# A minibinder for a type IV Mrr restriction endonuclease domain

The target was a type IV Mrr restriction endonuclease domain-containing protein from a Candidatus Lokiarchaeota archaeon, possibly a single domain of it: MNQKLEDLVKKYMMKKYLYKELDEAVRGNSGHKWNFDAIVRHNDERFGIFIKDWNRSIGVNQVRLIEKACIDMGFQGGVIVGNMFSSHAKNYGKAKGVQIVTRSELIMKSRFS

The starting design was a 63-residue minibinder: SFYFFFPFLLSLLPPKEQKIAEKAYKKAKRAEKRGDYKKAKKYYDYVQKKRNKFQKLAEKALQ

Here is the predicted structure of the unmutated complex.
Amino acid sequence: MNQKLEDLVKKYMMKKYLYKELDEAVRGNSGHKWNFDAIVRHNDERFGIFIKDWNRSIGVNQVRLIEKACIDMGFQGGVIVGNMFSSHAKNYGKAKGVQIVTRSELIMKSRFS
Amino acid sequence: SFYFFFPFLLSLLPPKEQKIAEKAYKKAKRAEKRGDYKKAKKYYDYVQKKRNKFQKLAEKALQ
């Protein structure tokens, strides 16, 4: 039985961080509106969160999108959570500092906590 | 670029590995603050390598 990815992320984030789920777009410095699934605040730093519960590989375009959105919002970083990522997406994230988190990581962490 | 590690990601590692990664992360932040970006990147890459290894192990364990 697969838990919703959003719920798994929330479970871990709410323990230590100010975690705010979003259901509306937020306006960035350019005036463009961005659709983050959540925003996390840690100390004076803010992080944008994409949660993509897809049954297919998440491609590089999603990683480019969160990078662009976080820059426009002035966020300190971006995290994209998913089930599977293409090699191109992983390489781009590593190069640009966009953090990739998998369902498998979150499930394994829940088994150790 | 300034997309770097959110501390939550360090907590995804097993406890022993998490402590080692937290130490490396602090060294990266300290090096970055003093302008030693080459050393900061070296520590950030180390932390990322540990996370990549765990991601692979987690995928295998949950097949």

The site included a largely hydrophobic patch formed by target Tyr12, Met13, Tyr17, Val40, His42, Phe47, Val79 and Val101, which the binder's N-terminal loop covered. Nearby, the binder's helix 2 lay against target Ile100 and a target helix bearing Ser104, Glu105, Ile107 and Met108.

All structures and binding outcomes here were predicted by computation, and none was measured. Each trial was compared with the parent sequence, meaning the best design up to that point.

## Helix 2 and the start of the loop

Trial 1 modeled N52D, which appeared to enhance binding. Asn52, in binder helix 2, had made no lasting contact, whereas Asp52 formed a salt bridge with target Lys94. Binder Gln48 also settled against that lysine. A carboxylate of nearly the same size as the amide probably added attraction without crowding. N52D entered the parent sequence.

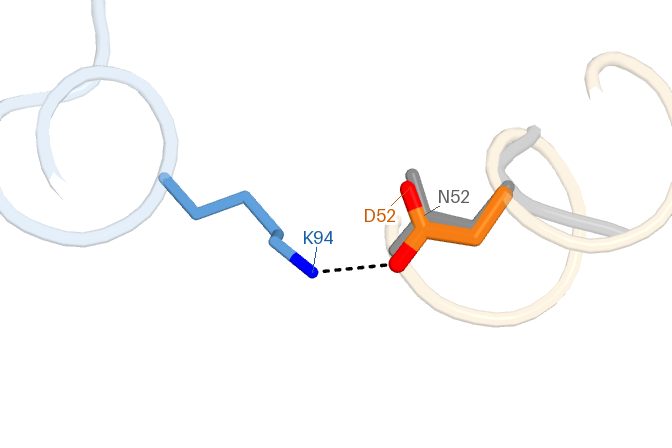
N52D beside target Lys94, with the old side chain in gray, the new one in orange and target residues in blue. These views use one predicted model apiece and draw its polar contacts as dashes; the text goes by what most predictions agree on, which may be fewer bonds.

With F4Y, in trial 2, the binder was predicted to bind about equally well. Phe4 of the binder loop had rested on target Gln76, while Tyr4 lay along target Gly97, Val98 and Gln99. Neighboring loop residues gained some contacts and lost others, suggesting an even exchange. The substitution was not kept.

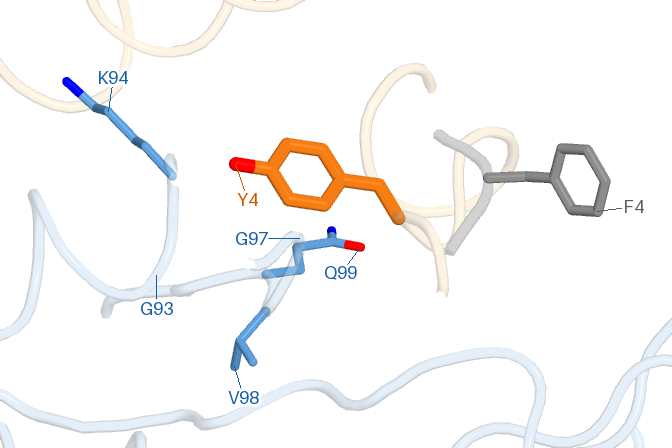
F4Y near target Gly97, Val98 and Gln99, with the old binder laid onto the new pose.

Trial 3 combined F4Y, P7D and K38E, and predicted affinity was gained. Binder Pro7 had only grazed target His42, but Asp7 packed against it, formed a salt bridge with target Lys16 and hydrogen-bonded to target Tyr17. Binder Tyr4 lay as in trial 2, and position 38 in helix 2 stayed clear of the target. Asp7 was the likeliest contributor, although it was not tested alone. All three substitutions were carried forward.

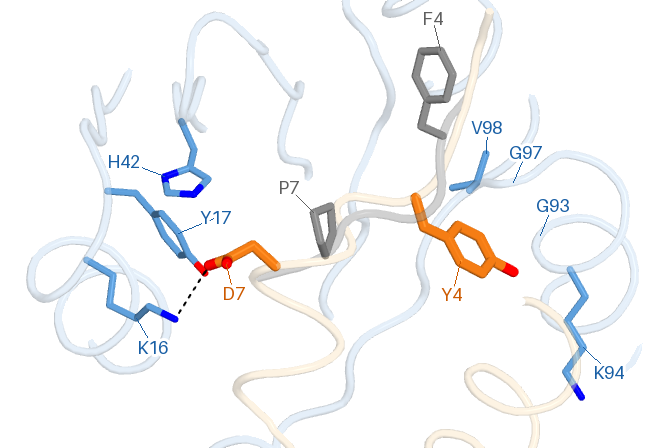
F4Y and P7D with target Lys16, Tyr17, His42, Gly97 and Val98.

Adding Y3F and E59R in trial 4 was expected to make binding weaker. Binder Phe3 preserved the tyrosine's packing and its backbone hydrogen bond with target Gln76 but, lacking the hydroxyl, lost a hydrogen bond to target Glu45. Binder position 59 only brushed target Ser104 as either residue. The missing hydroxyl may have mattered, but the two effects could not be separated, and neither change was kept.

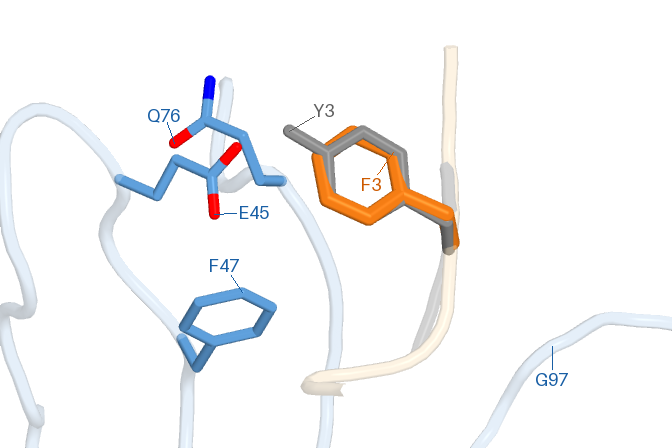
Y3F beside target Glu45, Phe47 and Gln76.

## The hydrophobic patch and its borders

Predicted affinity after F8W, R51N and A58K, in trial 5, stood far below that of the parent sequence. No reliable bound arrangement emerged. In the parent, binder Phe8 had packed into the hydrophobic patch, Arg51 had bonded to target Glu105 and the Ile100 backbone, and Ala58 had fitted against the target helix. Added bulk at positions 8 and 58, or the shorter, uncharged Asn51, could each have been responsible. The variant was discarded.

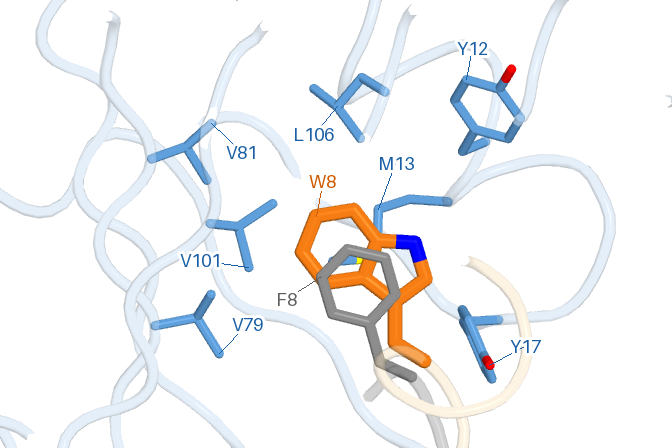
F8W among target Tyr12, Met13, Tyr17, Val79 and Val101.

In trial 6, modeled binding after Y4E, L13Y and R51N deteriorated sharply. Again the binder could not be placed with confidence. The substitutions removed the aromatic ring beside target Gly97, enlarged a loop residue whose backbone had bonded to target Lys109, and took away the arginine paired with target Glu105. R51N was common to trials 5 and 6, which cast suspicion on it without isolating it. The parent sequence stood.

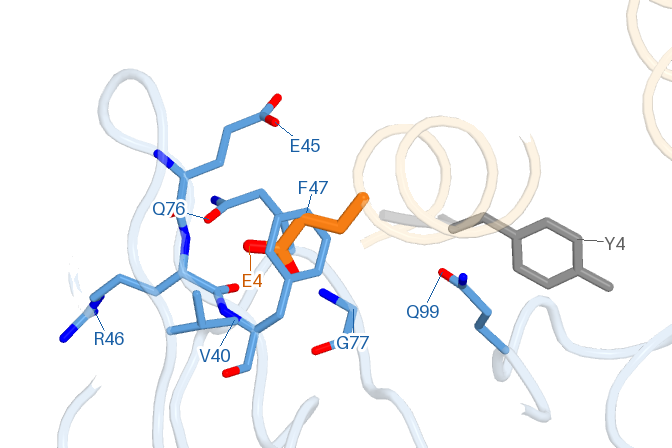
Y4E near target Glu45, Phe47, Gln76 and Gln99, with the variant laid onto the earlier design's pose.

Trial 7 modeled Y4D alone, and it appeared to impair binding severely. Binder Tyr4 had covered target Gly97, Val98 and Gln99, whereas Asp4 merely skimmed target Phe47. Binder Phe2 also lost its hold on target Glu67, Cys70 and Ile71. A flat ring can lie close over a glycine, and the short, charged aspartate apparently could not replace it. Tyr4 was retained.

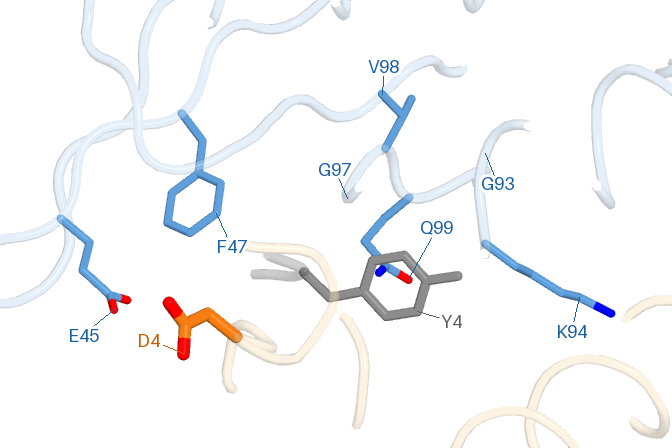
Y4D with target Phe47, Gly97, Val98 and Gln99.

With F2A and D7N, in trial 8, the binder was expected to bind about as well as before. Binder Ala2 gave up the phenylalanine's broad packing, including that on target Ile71 and Gln76. Binder Asn7 lost the bonds to target Lys16 and Tyr17 and only grazed His42. Unless the changes offset each other, neither the ring at position 2 nor the charge at position 7 seemed essential. The parent sequence was unchanged.

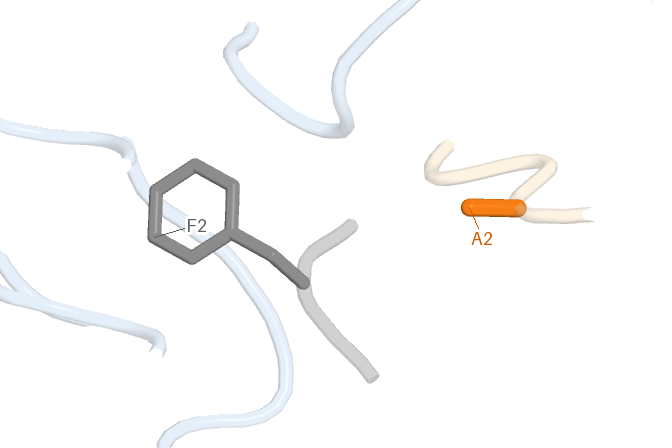
F2A, with the old binder laid onto the new pose and no target residue close enough to be drawn.

As a result of L9Y, L12F and A58E in trial 9, much predicted affinity was lost. Binder Tyr9 still touched target Gln99, and Phe12 kept target Val101 and Lys109 while exchanging Tyr12 for Glu105 and Leu106. In helix 2, Glu58 brought a negative charge close to target Glu105, and binder Arg51 lost its bond to the target Ile100 backbone. Repulsion was a plausible cause, but the larger loop residues could have contributed. None was kept.

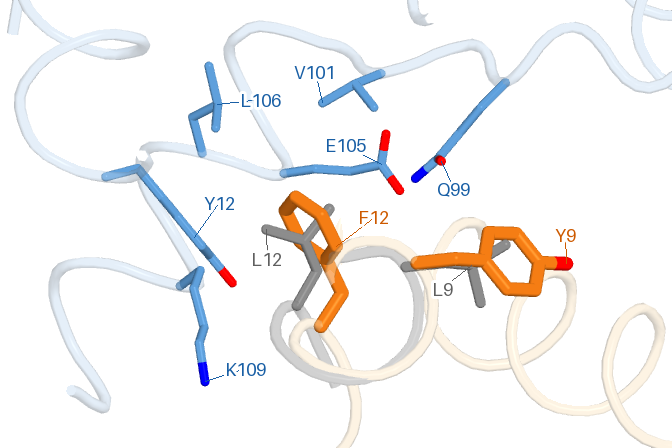
L12F and L9Y with target Tyr12, Gln99, Val101, Glu105 and Lys109.

Adding S11E and D52H in trial 10 was predicted to weaken binding. Binder Glu11 gave up the serine's hydrogen bonds to target Tyr12 and paired with target Lys16, which binder Asp7 relinquished. Binder His52 touched target Lys94 but formed no salt bridge. One ion pair thus appeared to have been relocated and another removed, consistent with trial 1. Both substitutions were dropped.

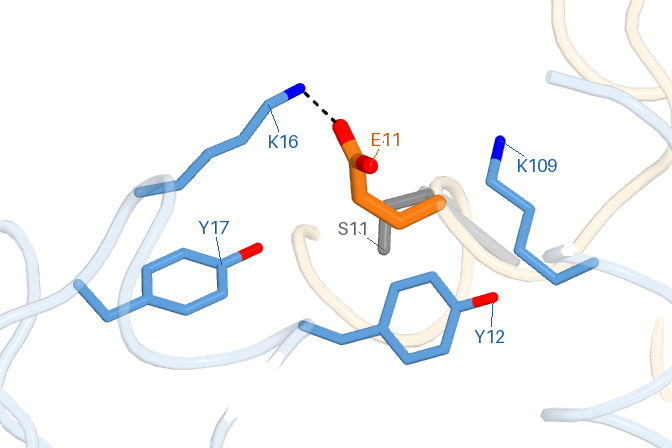
S11E among target Tyr12, Lys16, Tyr17 and Lys109.

## The middle of the loop

Predicted affinity after F5G and V47I, in trial 11, stood above that of the parent sequence. Binder Phe5 had packed on target Tyr17, Val40, His42, Phe47 and Val79, whereas Gly5 made no lasting contact. Binder Phe8 now occupied that surface, and Asp7 hydrogen-bonded to target His42. Binder position 47, in helix 2, stayed off the interface. Removing one ring may have let the loop seat another more favorably, although F5G was not isolated. Both substitutions were carried forward.

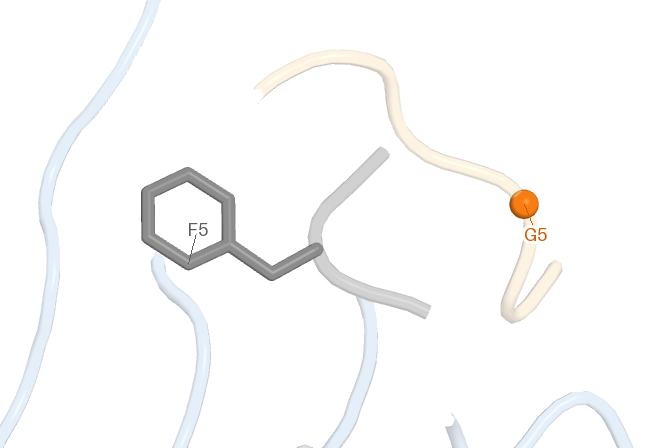
F5G, with the old binder laid onto the new pose and no target residue near enough to be drawn.

In trial 12, computed binding after L12V deteriorated greatly. Binder Leu12 had reached target Tyr12, Val101 and Glu105, but Val12 contacted only Tyr12. Binder Leu9 also lost target Val101, and Phe8 lost target Val40. The shorter, beta-branched valine probably left this edge of the patch underfilled and unsettled the loop. Leu12 was retained.

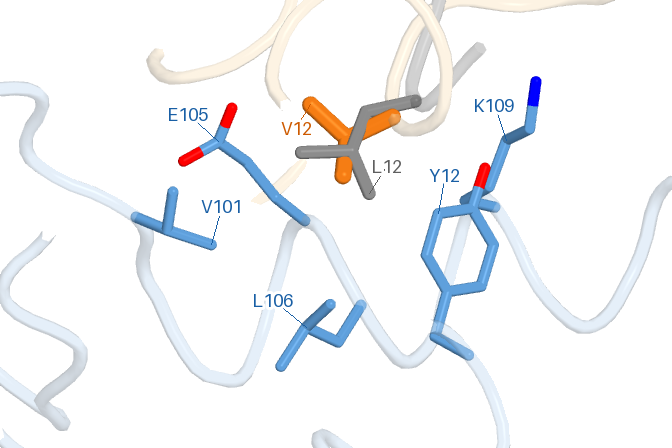
L12V with target Tyr12, Val101 and Glu105.

Trial 13 modeled Y4A, F8Q and L12V, which appeared to impair binding severely. The prediction yielded no dependable complex. The binder had lost the ring over target Gly97 and carried a polar amide in place of its central phenylalanine. Because L12V alone had been very costly, the result said little about the other two substitutions individually. The variant was set aside.

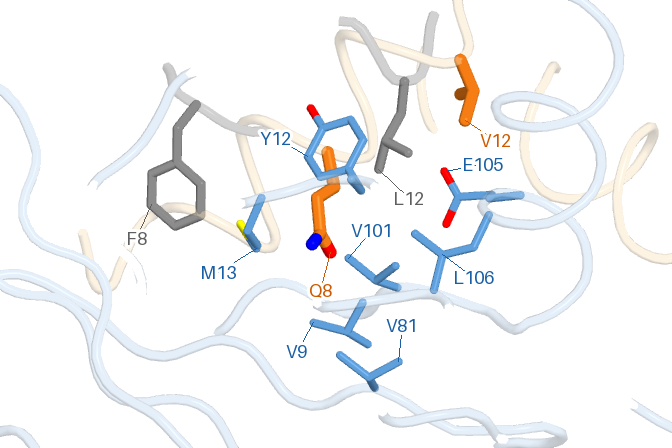
F8Q and L12V near target Tyr12, Met13, Val101 and Glu105, with the variant laid onto the earlier design's pose.

With G5F and I20K, in trial 14, the binder was predicted to bind worse. Restored binder Phe5 reclaimed its former place in the patch, while binder Phe8 lost target Val40 and its backbone bond to target Tyr12. Binder position 20, in helix 1, made no contact before or after. This near reversal of trial 11 supported glycine at position 5, though an indirect effect of Lys20 remained possible. Gly5 and Ile20 stayed.

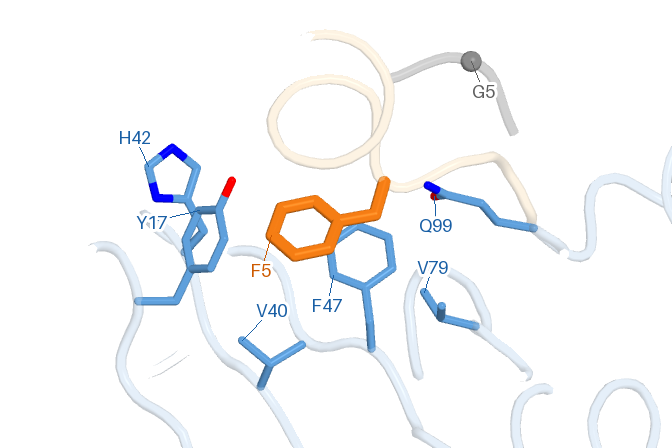
G5F against target Tyr17, Val40, His42, Phe47 and Val79, with the old binder laid onto the new pose.

## Helix 1 and the polar contacts

As a result of Q18R in trial 15, predicted affinity was neither gained nor lost. Neither residue at this helix 1 position engaged the target. The loop nevertheless shifted: binder Phe6 took up target Met13, Tyr17 and Val40, and Asp7 lost its hydrogen bond to target His42. The loop apparently had more than one comparable arrangement. Q18R was not adopted.

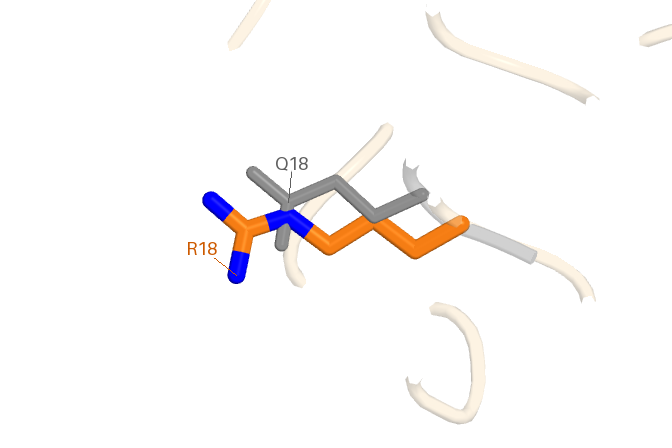
Q18R, with no target residue close enough to be drawn.

Adding D7L in trial 16 was expected to make binding much weaker. Binder Leu7 still packed on target His42 but could not hydrogen-bond to it. That bond had been lost harmlessly in trial 15, so the contacts did not fully explain the drop. Since asparagine had been tolerated in trial 8, a small polar residue may suit this loop position better than a hydrophobic one. Asp7 was retained.

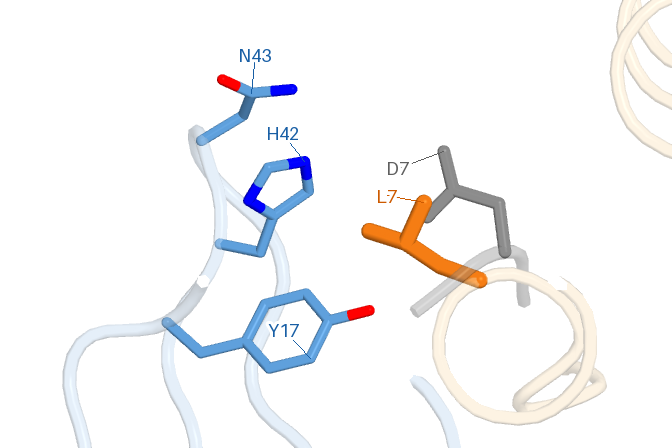
D7L near target Tyr17, His42 and Asn43.

Predicted affinity after A58E, in trial 17, stood far below that of the parent sequence. Binder Ala58 had nestled against target Ser104 and Met108. Glu58 kept Met108 but placed its carboxylate beside target Glu105, and binder Phe54 lost contact with that glutamate. Charge repulsion and crowding were the likely causes, and this substitution might also have accounted for the loss in trial 9. Ala58 stayed.

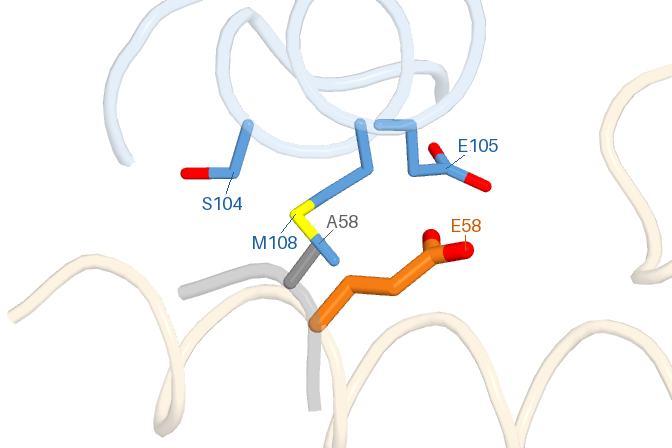
A58E with target Ser104, Glu105 and Met108.

In trial 18, modeled binding after Y4F and D7P deteriorated. Binder Phe4 lay on target Gly97 just as tyrosine had, while Pro7 touched target His42 without a hydrogen bond. The two rings had been equivalent in trial 2, so suspicion fell mainly on the rigid, nonpolar proline, though it was not isolated. Neither reversion was kept.

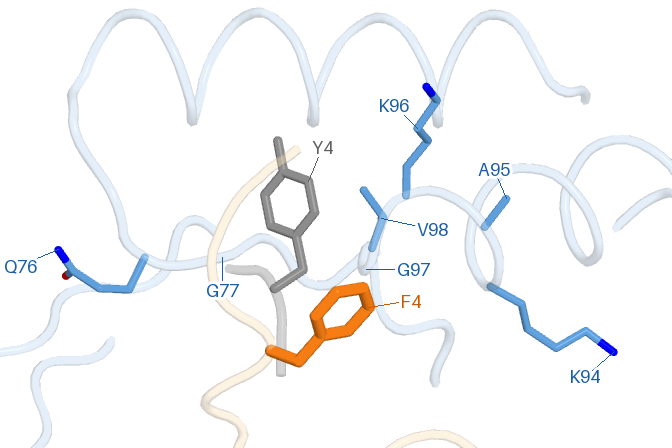
Y4F near target Gln76, Lys94, Gly97 and Val98.

Trial 19 modeled L9F, S11N and Q48L, which appeared to impair binding greatly. Binder Phe9 kept target Val79 and Gln99 but lost Val101, and Asn11 touched target Tyr12 without the serine's hydrogen bond. In helix 2, Leu48 gave up the glutamine's packing on target Lys94 and its hydrogen bond to target Gln99. Any of these losses could have contributed, and the parent sequence stood.

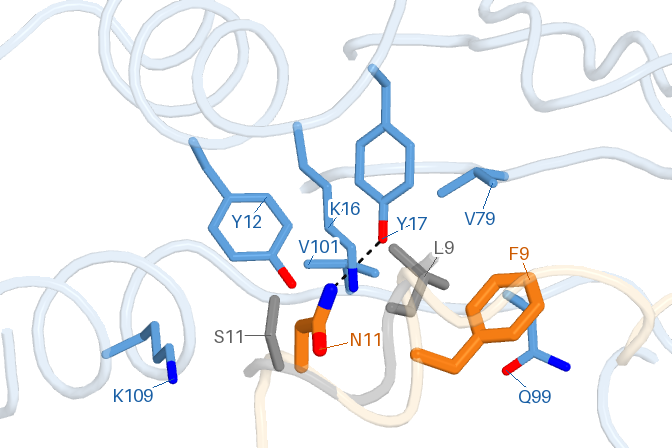
L9F and S11N with target Tyr12, Val79, Gln99, Val101 and Lys109.

## The resulting design

The best design overall was that of trial 11: SFYYGFDFLLSLLPPKEQKIAEKAYKKAKRAEKRGDYEKAKKYYDYIQKKRDKFQKLAEKALQ

It carried F4Y, F5G, P7D, K38E, V47I and N52D. Its interface was modeled with confidence, and it was predicted to bind far better than the starting design.

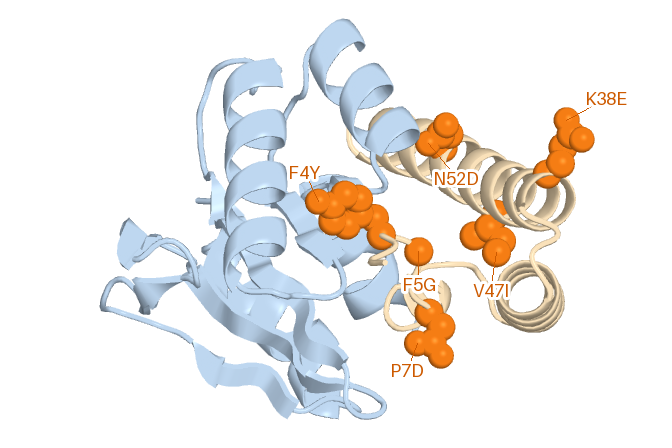
The whole final complex, with the target in pale blue, the binder in pale orange and side chains that differ from the start as orange spheres.

## What the target wants from a binder

In the binder loop, the predictions favored an aromatic ring at position 4 over target Gly97, a small polar residue at position 7 beside target His42, and leucine at position 12 reaching target Val101. The best model placed binder Phe8 in the hydrophobic patch, with Leu9 alongside, Ser11 bonded to target Tyr12 and glycine at position 5 leaving room. Evidence for those four positions came only from combined substitutions.

In helix 2, the predictions favored aspartate at position 52 opposite target Lys94 and a small, uncharged residue at position 58 against target Ser104 and Met108. Binder Gln48, Arg51 and Gln55 supplied polar bonds to target Gln99, the Ile100 backbone and Glu105, while binder Ala61 and Leu62 covered target Met108. These were never varied alone.

The clearest things to avoid, each predicted to be very costly by itself, were aspartate at binder position 4, leucine at 7, valine at 12 and glutamate at 58, next to the target's own Glu105.